# Fitting a helical minibinder to an MPN domain protein

How do you cover an oily patch of protein without upsetting the charges around it? That is the problem posed by this site on an MPN domain-containing protein from Kordia, where leucine, isoleucine and aromatic side chains lie beside lysine, aspartate and glutamine. Nonpolar groups benefit from being hidden from water, while polar groups that lose their water need new partners.

The target sequence: MKTTLPSTWLNHTHEIELHYVRPLFEEMQYIRSSKSVNEMIRQYANPKQLDVKEHFWTIFLNNANGVVGIAEIGTGSCTSVIIHTKHIFQLALLTNASAIIVVHNHPSGKLSISRADKGITKKLCNAGDLIDVRVLDHLIITSESYISLADENLM

The starting design, a 67-residue minibinder that meets the target with two helices: SQEDRAFEELLSILSPAKAEYERAARATGSRREKARLLREHKRKVREHGARLVARMIEYAREAARRQ

Modelled complex:
């Protein structure tokens, strides 16, 4: 009997690179700070791509801030926010996540937080509020550093 | 897609449900009643979310049978 998602489901998420990791209970990682988010995402990000183009990742969390999955939602500009929102929350529901953290990189190496970055964050928070999935933070990373919108009181 | 349509339907149900919950919660001064309304609203969100997950799984199974 097949217990995994069938190929049709994966086809609907084709523009999303999924690096889903189902942690073993005794090996579950926990998020305690923006610094731990930054450290974790760098384990999954391709460092050779951080200066090349924008990538978007979502970390899916249970009620104890334990990581139940990480997915790369897509690459490209922030103008694709609507498509990203649907896929993010479909995955959150499928993984039974209570919360998420979103991360993207700036290939330029600049950590400035744009109006578009704030807009994406607001749209995610609004959708999450409807389906009871908290958006805890949005990190911007570069090859060298990071900034947290939550730490900066911008969400 | 069937999954995207199902997700949009979920939001169309939950948006007015949340508005109704918020109106009811504002209309009472009772902390007990506010807590009851919140629990009921969260139960509704969970139930509809679980129905969406079940539908997505069934769509995936149907597609596999056609292959």
């Amino acid at each position: 009997m097949k217990t995994t998602l069938p190929s049709t489901w994966l086809n609907h998420t084709h523009e999303i690179e999924l690096h889903y990791v189902r942690p073993l209970f005794e090996e579950m990682q926990y998020i305690r700070s923006s610094k731990s988010v930054n450290e974790m995402i760098r384990q999954y990000a391709n460092p050779k791509q951080l200066d090349v183009k924008e990538h978007f990742w979502t970390i899916f969390l249970n009620n104890a801030n334990g990581v139940v999955g990480i997915a790369e939602i897509g690459t490209g500009s922030c103008t694709s926010v609507i498509i990203h929102t649907k896929h993010i929350f479909q995955l959150a529901l499928l993984t039974n996540a209570s919360a998420i953290i979103v991360v993207h990189n700036h290939p330029s190496g600049k950590l400035s937080i744009s109006r578009a970055d704030k807009g994406i964050t607001k749209k995610l928070c609004n959708a999450g509020d409807l389906i009871d999935v908290r958006v805890l933070d949005h990190l911007i990373i570069t090859s060298e550093s990071y900034i947290s919108l939550a730490d900066e009181n911008l969400m | 897609s069937q999954e995207d349509r199902a997700f949009e339907e979920l939001l169309s149900i939950l948006s007015p449900a949340k508005a109704e919950y918020e109106r009811a919660a504002r209309a009472t001064g009772s902390r007990r009643e506010k807590a009851r309304l919140l629990r009921e609203h969260k139960r509704k969100v969970r139930e509809h979310g679980a129905r969406l997950v079940a539908r997505m799984i069934e769509y995936a199974r149907e597609a596999a049978r056609r292959q």

Each trial makes one swap in the running best, and only a swap that improves on it is carried forward. All structures and outcomes here are computed, and none comes from an experiment.

## The contacts at either end of helix 1

The first trial is Lys18Arg. The binder's Lys18 rests against target Asp129 and Leu130 and forms a salt bridge, a pairing of opposite charges, with the aspartate. With this swap, interaction with the target is predicted to be strongly disfavoured. The variant has no reliably modelled binding position, so its contacts are unknown. Arginine keeps the positive charge, which suggests that lysine's reach or compact tip also matters.

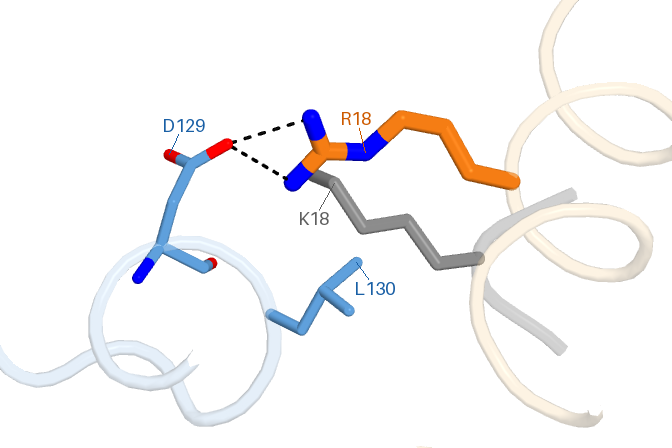
Lys18Arg beside target Asp129 and Leu130, with the old side chain in gray, the new one in orange and target residues in blue. Throughout, dashed lines are the polar contacts of just the one model drawn; the description keeps to bonds found in a majority of the models.

Glu3Tyr alters the start of the same helix, where the glutamate touches target His12. Against the running best, the variant loses on predicted affinity. Its placement is uncertain. Tyrosine can stack with histidine, but a flexible, acidic side chain may suit this spot better than a bulky ring.

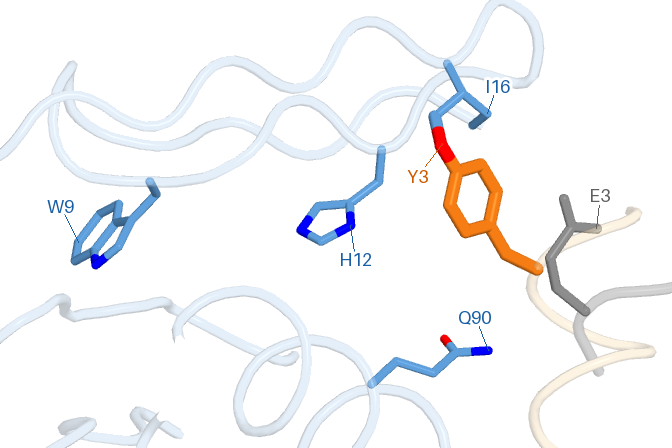
Glu3Tyr with target Trp9, His12, Ile16 and Gln90.

Lys18Leu puts a nonpolar side chain in place of the lysine that meets target Asp129 and Leu130. The binder loses a great deal of predicted affinity, and no trustworthy complex emerges. Leucine might suit the neighbouring target leucine, but it cannot pair with the aspartate. Together with the arginine result, this suggests that both charge and shape count here.

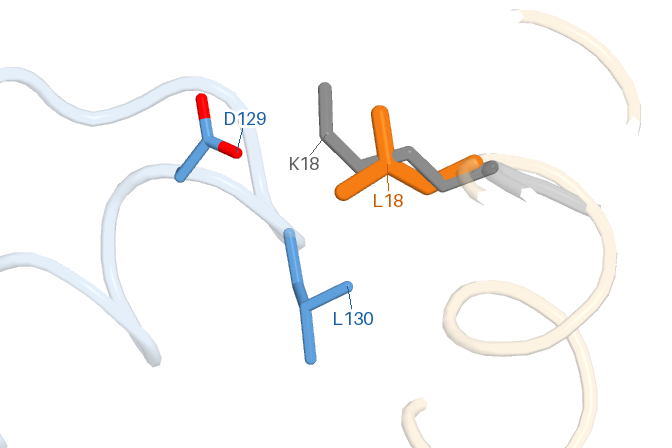
Lys18Leu, laid onto the earlier design's pose, beside target Asp129 and Leu130.

## The far end of helix 2

Ala64Leu enlarges a residue near the binder's C-terminus that has no consistent contact with the target. The result is a predicted loss of affinity. The variant cannot be placed with confidence, and the contacts do not explain the decline.

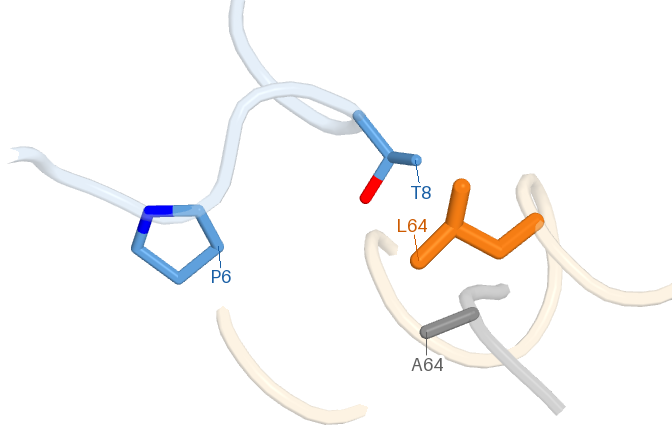
Ala64Leu with target Pro6 and Thr8.

Met56His replaces a methionine that lies against target Trp9, Gln90 and Leu94. The computed outcome for binding is a steep decline, with no dependable bound arrangement. Methionine is flexible and largely nonpolar, so it can mould itself to such neighbours. A rigid, more polar histidine ring probably cannot fill the same space.

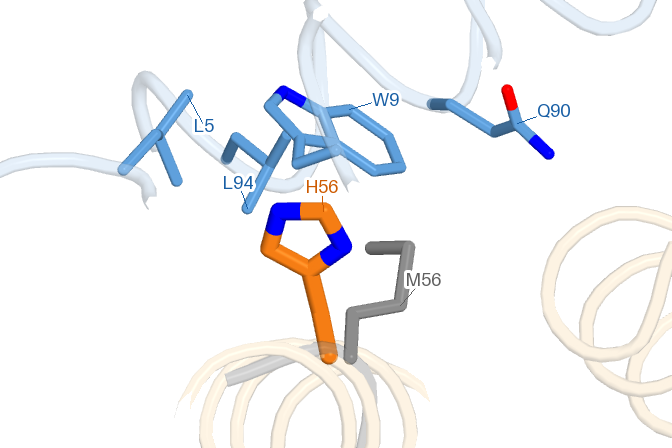
Met56His, laid onto the earlier design's pose, among target Leu5, Trp9, Gln90 and Leu94.

## Along helix 1

Ser15Ala removes the hydroxyl from a serine that touches target Leu130. With this swap, interaction with the target is predicted to be favoured. The alanine touches the same leucine, and its methyl group is plausibly a better match for that nonpolar surface. Alanine also tends to stabilise helices more than serine does. The running best now carries Ala15.

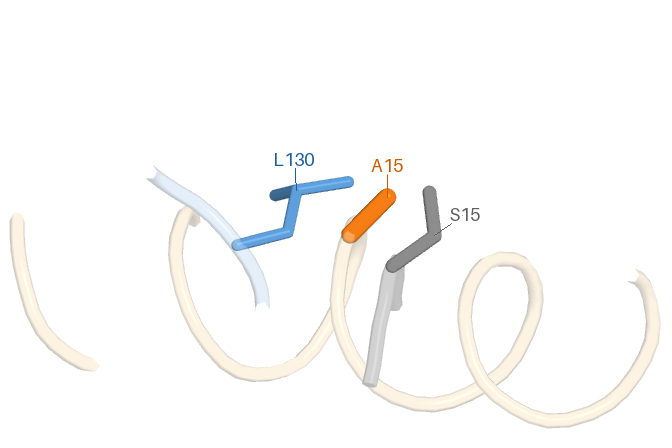
Ser15Ala beside target Leu130.

Glu8Leu replaces a glutamate that lies alongside target Lys86 and forms a salt bridge with it. Against the running best, the variant loses heavily on predicted affinity. Where it would sit is unclear. Leucine could touch the lysine's carbon chain but offers nothing to its charge, a likely source of the loss.

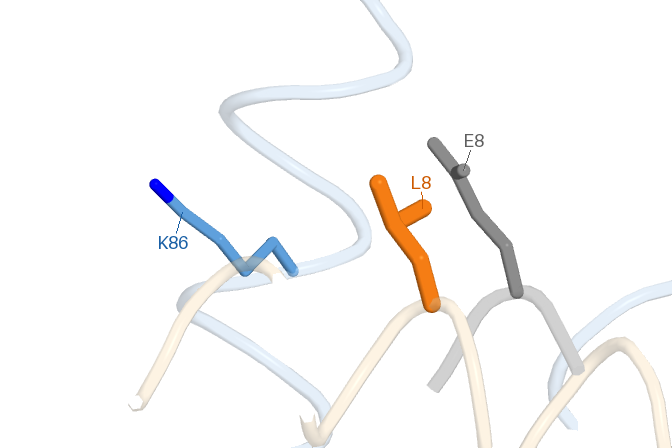
Glu8Leu beside target Lys86.

Leu14Glu introduces a charge where the binder's leucine meets target Ile131. The variant loses much of its modelled affinity and has no well-defined place on the target. Pressing a carboxylate against isoleucine would strip away water without supplying a polar partner, and nearby target Asp129 may add repulsion.

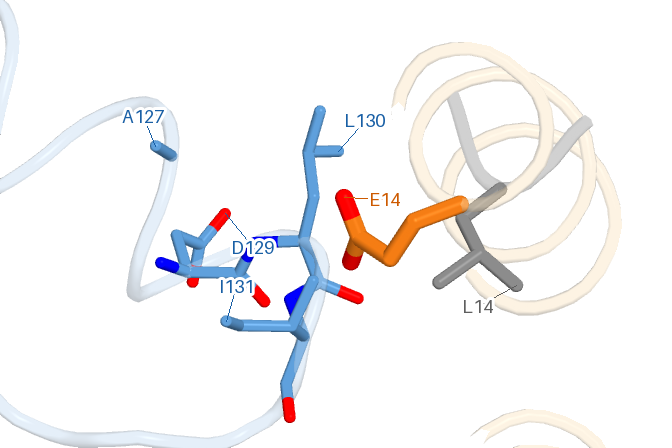
Leu14Glu, laid onto the earlier design's pose, with target Ala127, Asp129, Leu130 and Ile131.

Lys18Arg comes up again, now alongside Ala15, replacing the lysine that touches target Leu130 and pairs with target Asp129. The result is a large predicted loss of affinity. This time the contacts can be read: arginine still touches the target leucine and forms a hydrogen bond to the aspartate's backbone, but the salt bridge is gone. Its longer, broader side chain seems to put the charge in a less useful place.

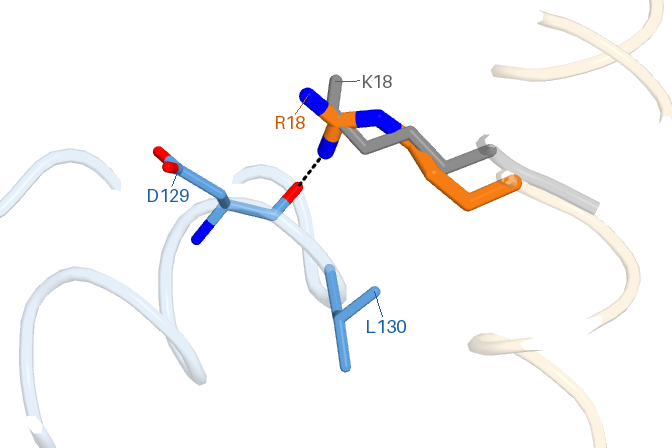
Lys18Arg beside target Asp129 and Leu130.

Glu8Lys reverses the charge of the binder residue paired with target Lys86. The computed outcome for binding is a sharp decline, and the complex is too uncertain to interpret. Two lysines may repel each other, but since neutral leucine also fares badly, the simplest shared explanation is the missing acid.

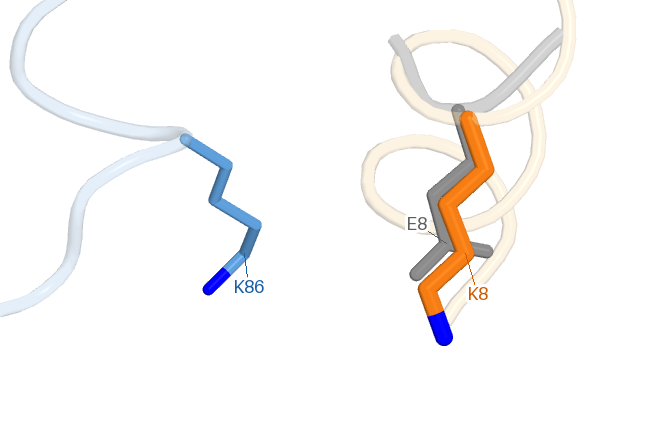
Glu8Lys beside target Lys86.

## Around the target's Phe89 and Gln90

Met56Gln changes a helix 2 methionine that, in the running best, touches target Gln90 and Leu94. With this swap, interaction with the target is predicted to be strongly disfavoured. The binder shifts, and the new side chain retains contact with target Gln90 but loses target Leu94. Glutamine is about as long as methionine, so this result, like that for histidine, points to a need for nonpolar character.

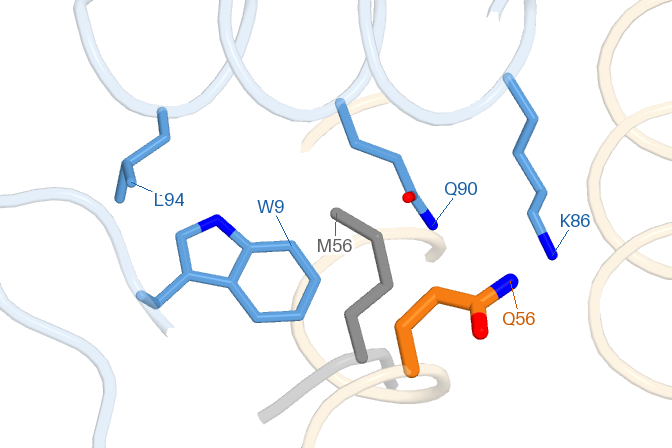
Met56Gln with target Trp9, Lys86, Gln90 and Leu94.

Phe7Arg replaces a ring on helix 1 that nestles against target Lys86, Phe89 and Gln90. Against the running best, the variant loses on predicted affinity by a wide margin. No reliable binding position is found. The swap probably sacrifices aromatic packing while bringing a positive charge close to the target's lysine.

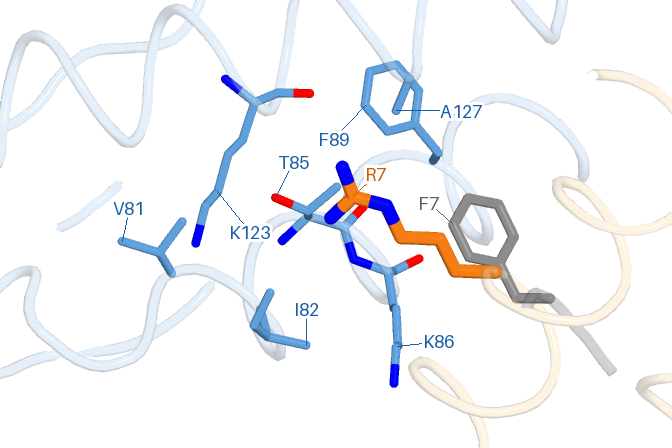
Phe7Arg, laid onto the earlier design's pose, with target residues including Thr85, Lys86, Phe89 and Lys123.

Phe7Gln puts a neutral, polar side chain in place of that same ring beside target Lys86, Phe89 and Gln90. The binder loses a great deal of computed affinity, again without a clear placement. Charge repulsion alone therefore seems insufficient to explain this position, and loss of the large nonpolar ring is the common thread.

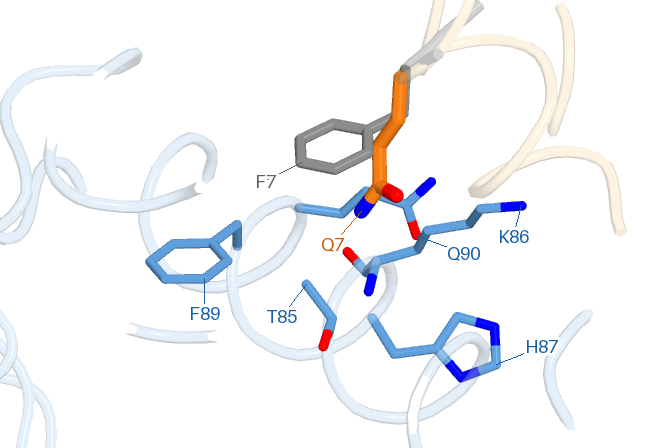
Phe7Gln, laid onto the earlier design's pose, with target Thr85, Lys86, His87, Phe89 and Gln90.

## The flank and face of helix 1

Ile13Thr puts a smaller, more polar residue at a binder position with no lasting target contact. The result is a predicted gain in affinity. Threonine makes no lasting contact either, but the binder's Leu10 now reaches target Ile131. The benefit may be indirect, perhaps a small adjustment in how the helix sits. Thr13 joins Ala15 in the running best.

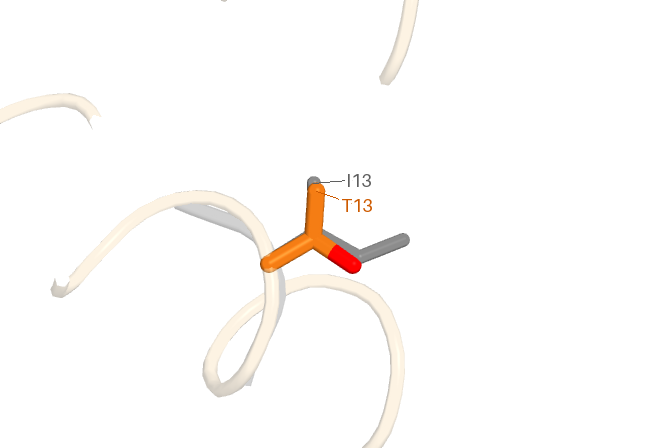
Ile13Thr, with no target residue close enough to be drawn.

Phe7Met trades the ring, which now touches target Lys86, Phe89 and Ile131, for a flexible nonpolar chain. The computed outcome for binding is a large decline, and the bound arrangement is unresolved. Taken with arginine and glutamine, this suggests that being nonpolar is not enough: the ring's size and flat shape probably matter too.

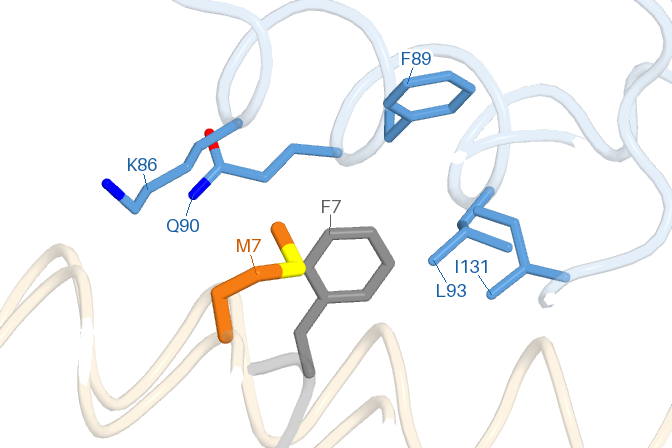
Phe7Met with target Lys86, Phe89, Gln90, Leu93 and Ile131.

Asp4Trp replaces a small acid that touches target Lys86 and forms a hydrogen bond with target Gln90. With this swap, interaction with the target is expected to be strongly disfavoured. There is no dependable model of the new contacts. Tryptophan removes a negative charge near the lysine and may be too bulky for this polar corner.

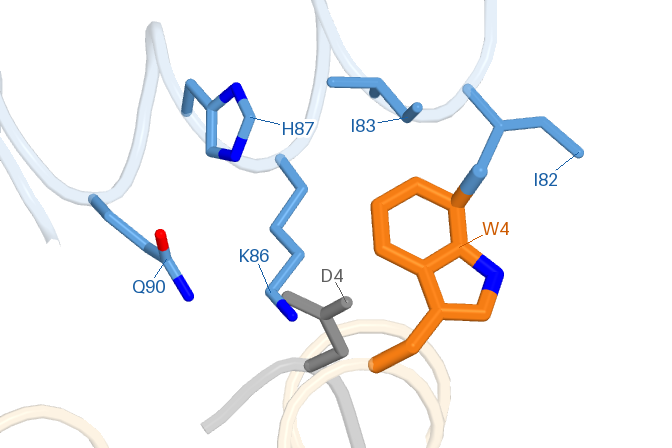
Asp4Trp with target Ile82, Ile83, Lys86, His87 and Gln90.

## The middle of helix 2

Leu52Trp enlarges a binder residue that only grazes target Leu93. Against the running best, the variant wins on predicted affinity. The tryptophan spreads across target Lys86, Phe89, Gln90 and Leu93, probably filling space that leucine leaves empty.

Helix 1 adjusts as well. Binder Asp4 trades its packing against target Lys86 for a salt bridge, binder Phe7 reaches target Thr85, and binder Leu11 meets target Ala127. Target Gln90 loses its hydrogen bonds with binder Asp4 and the backbone of binder Glu3. Trp52 is carried forward.

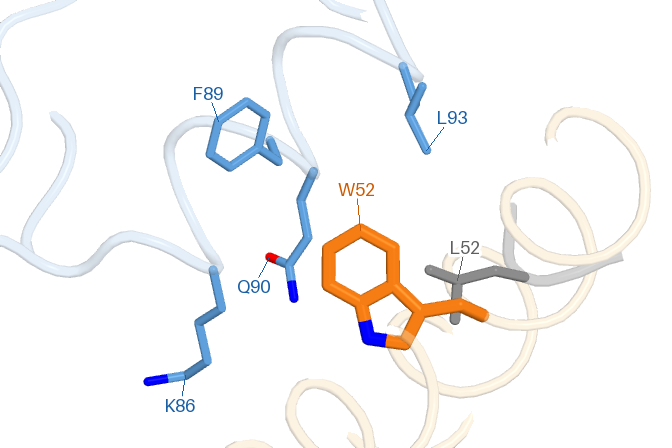
Leu52Trp with target Lys86, Phe89, Gln90 and Leu93.

Val45Tyr enlarges a valine that sits against target Ile131. The variant loses much of its predicted affinity and cannot be positioned reliably. Valine already reaches its partner, so there may be no room for a tyrosine ring. The running best keeps Val45.

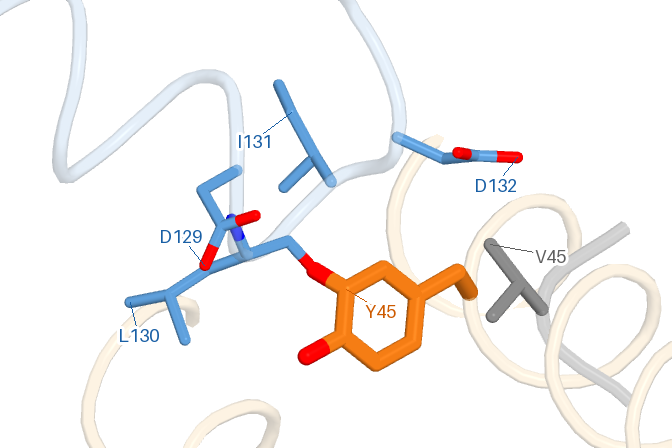
Val45Tyr with target Asp129, Leu130, Ile131 and Asp132.

## The whole interface

The best design overall combines Ser15Ala, Ile13Thr and Leu52Trp, and it is predicted to bind far better than the starting design, with a confidently modelled interface.

Its sequence: SQEDRAFEELLSTLAPAKAEYERAARATGSRREKARLLREHKRKVREHGARWVARMIEYAREAARRQ

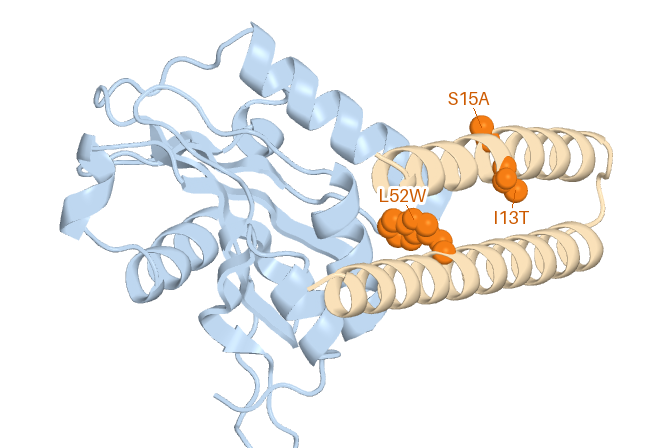
The final complex, with the target in pale blue, the binder in pale orange and the side chains that differ from the start as orange spheres.

The predictions favour a closely fitted nonpolar centre. On the binder, that means aromatic rings at Phe7 and Trp52 against the target helix bearing Lys86, with binder Val53 and a flexible, nonpolar Met56 alongside. Binder Leu10, Leu11, Leu14, Ala15 and a compact Val45 cover the patch around target Leu130 and Ile131. Away from direct contact, threonine is preferred to isoleucine at binder position 13.

Around that centre, the predictions favour complementary charges: binder Asp4 with target Lys86, binder Lys18 with target Asp129, and binder Lys42, which no trial varies, with target Asp132. The binder's Glu3, hydrogen-bonded to target His12, is worth keeping. So is its Glu8, where both replacements fare badly, although it is not among the final design's contacts.

The swaps to avoid, by these predictions, are those that put polar groups at binder positions 7, 14 or 56, remove the ring at 7, or disturb the charge pairs, even by exchanging lysine for arginine. Added bulk is disfavoured at binder positions 3, 4, 45 and 64, and favoured at 52, where a broad ring can reach target surface that the smaller side chain hardly touches.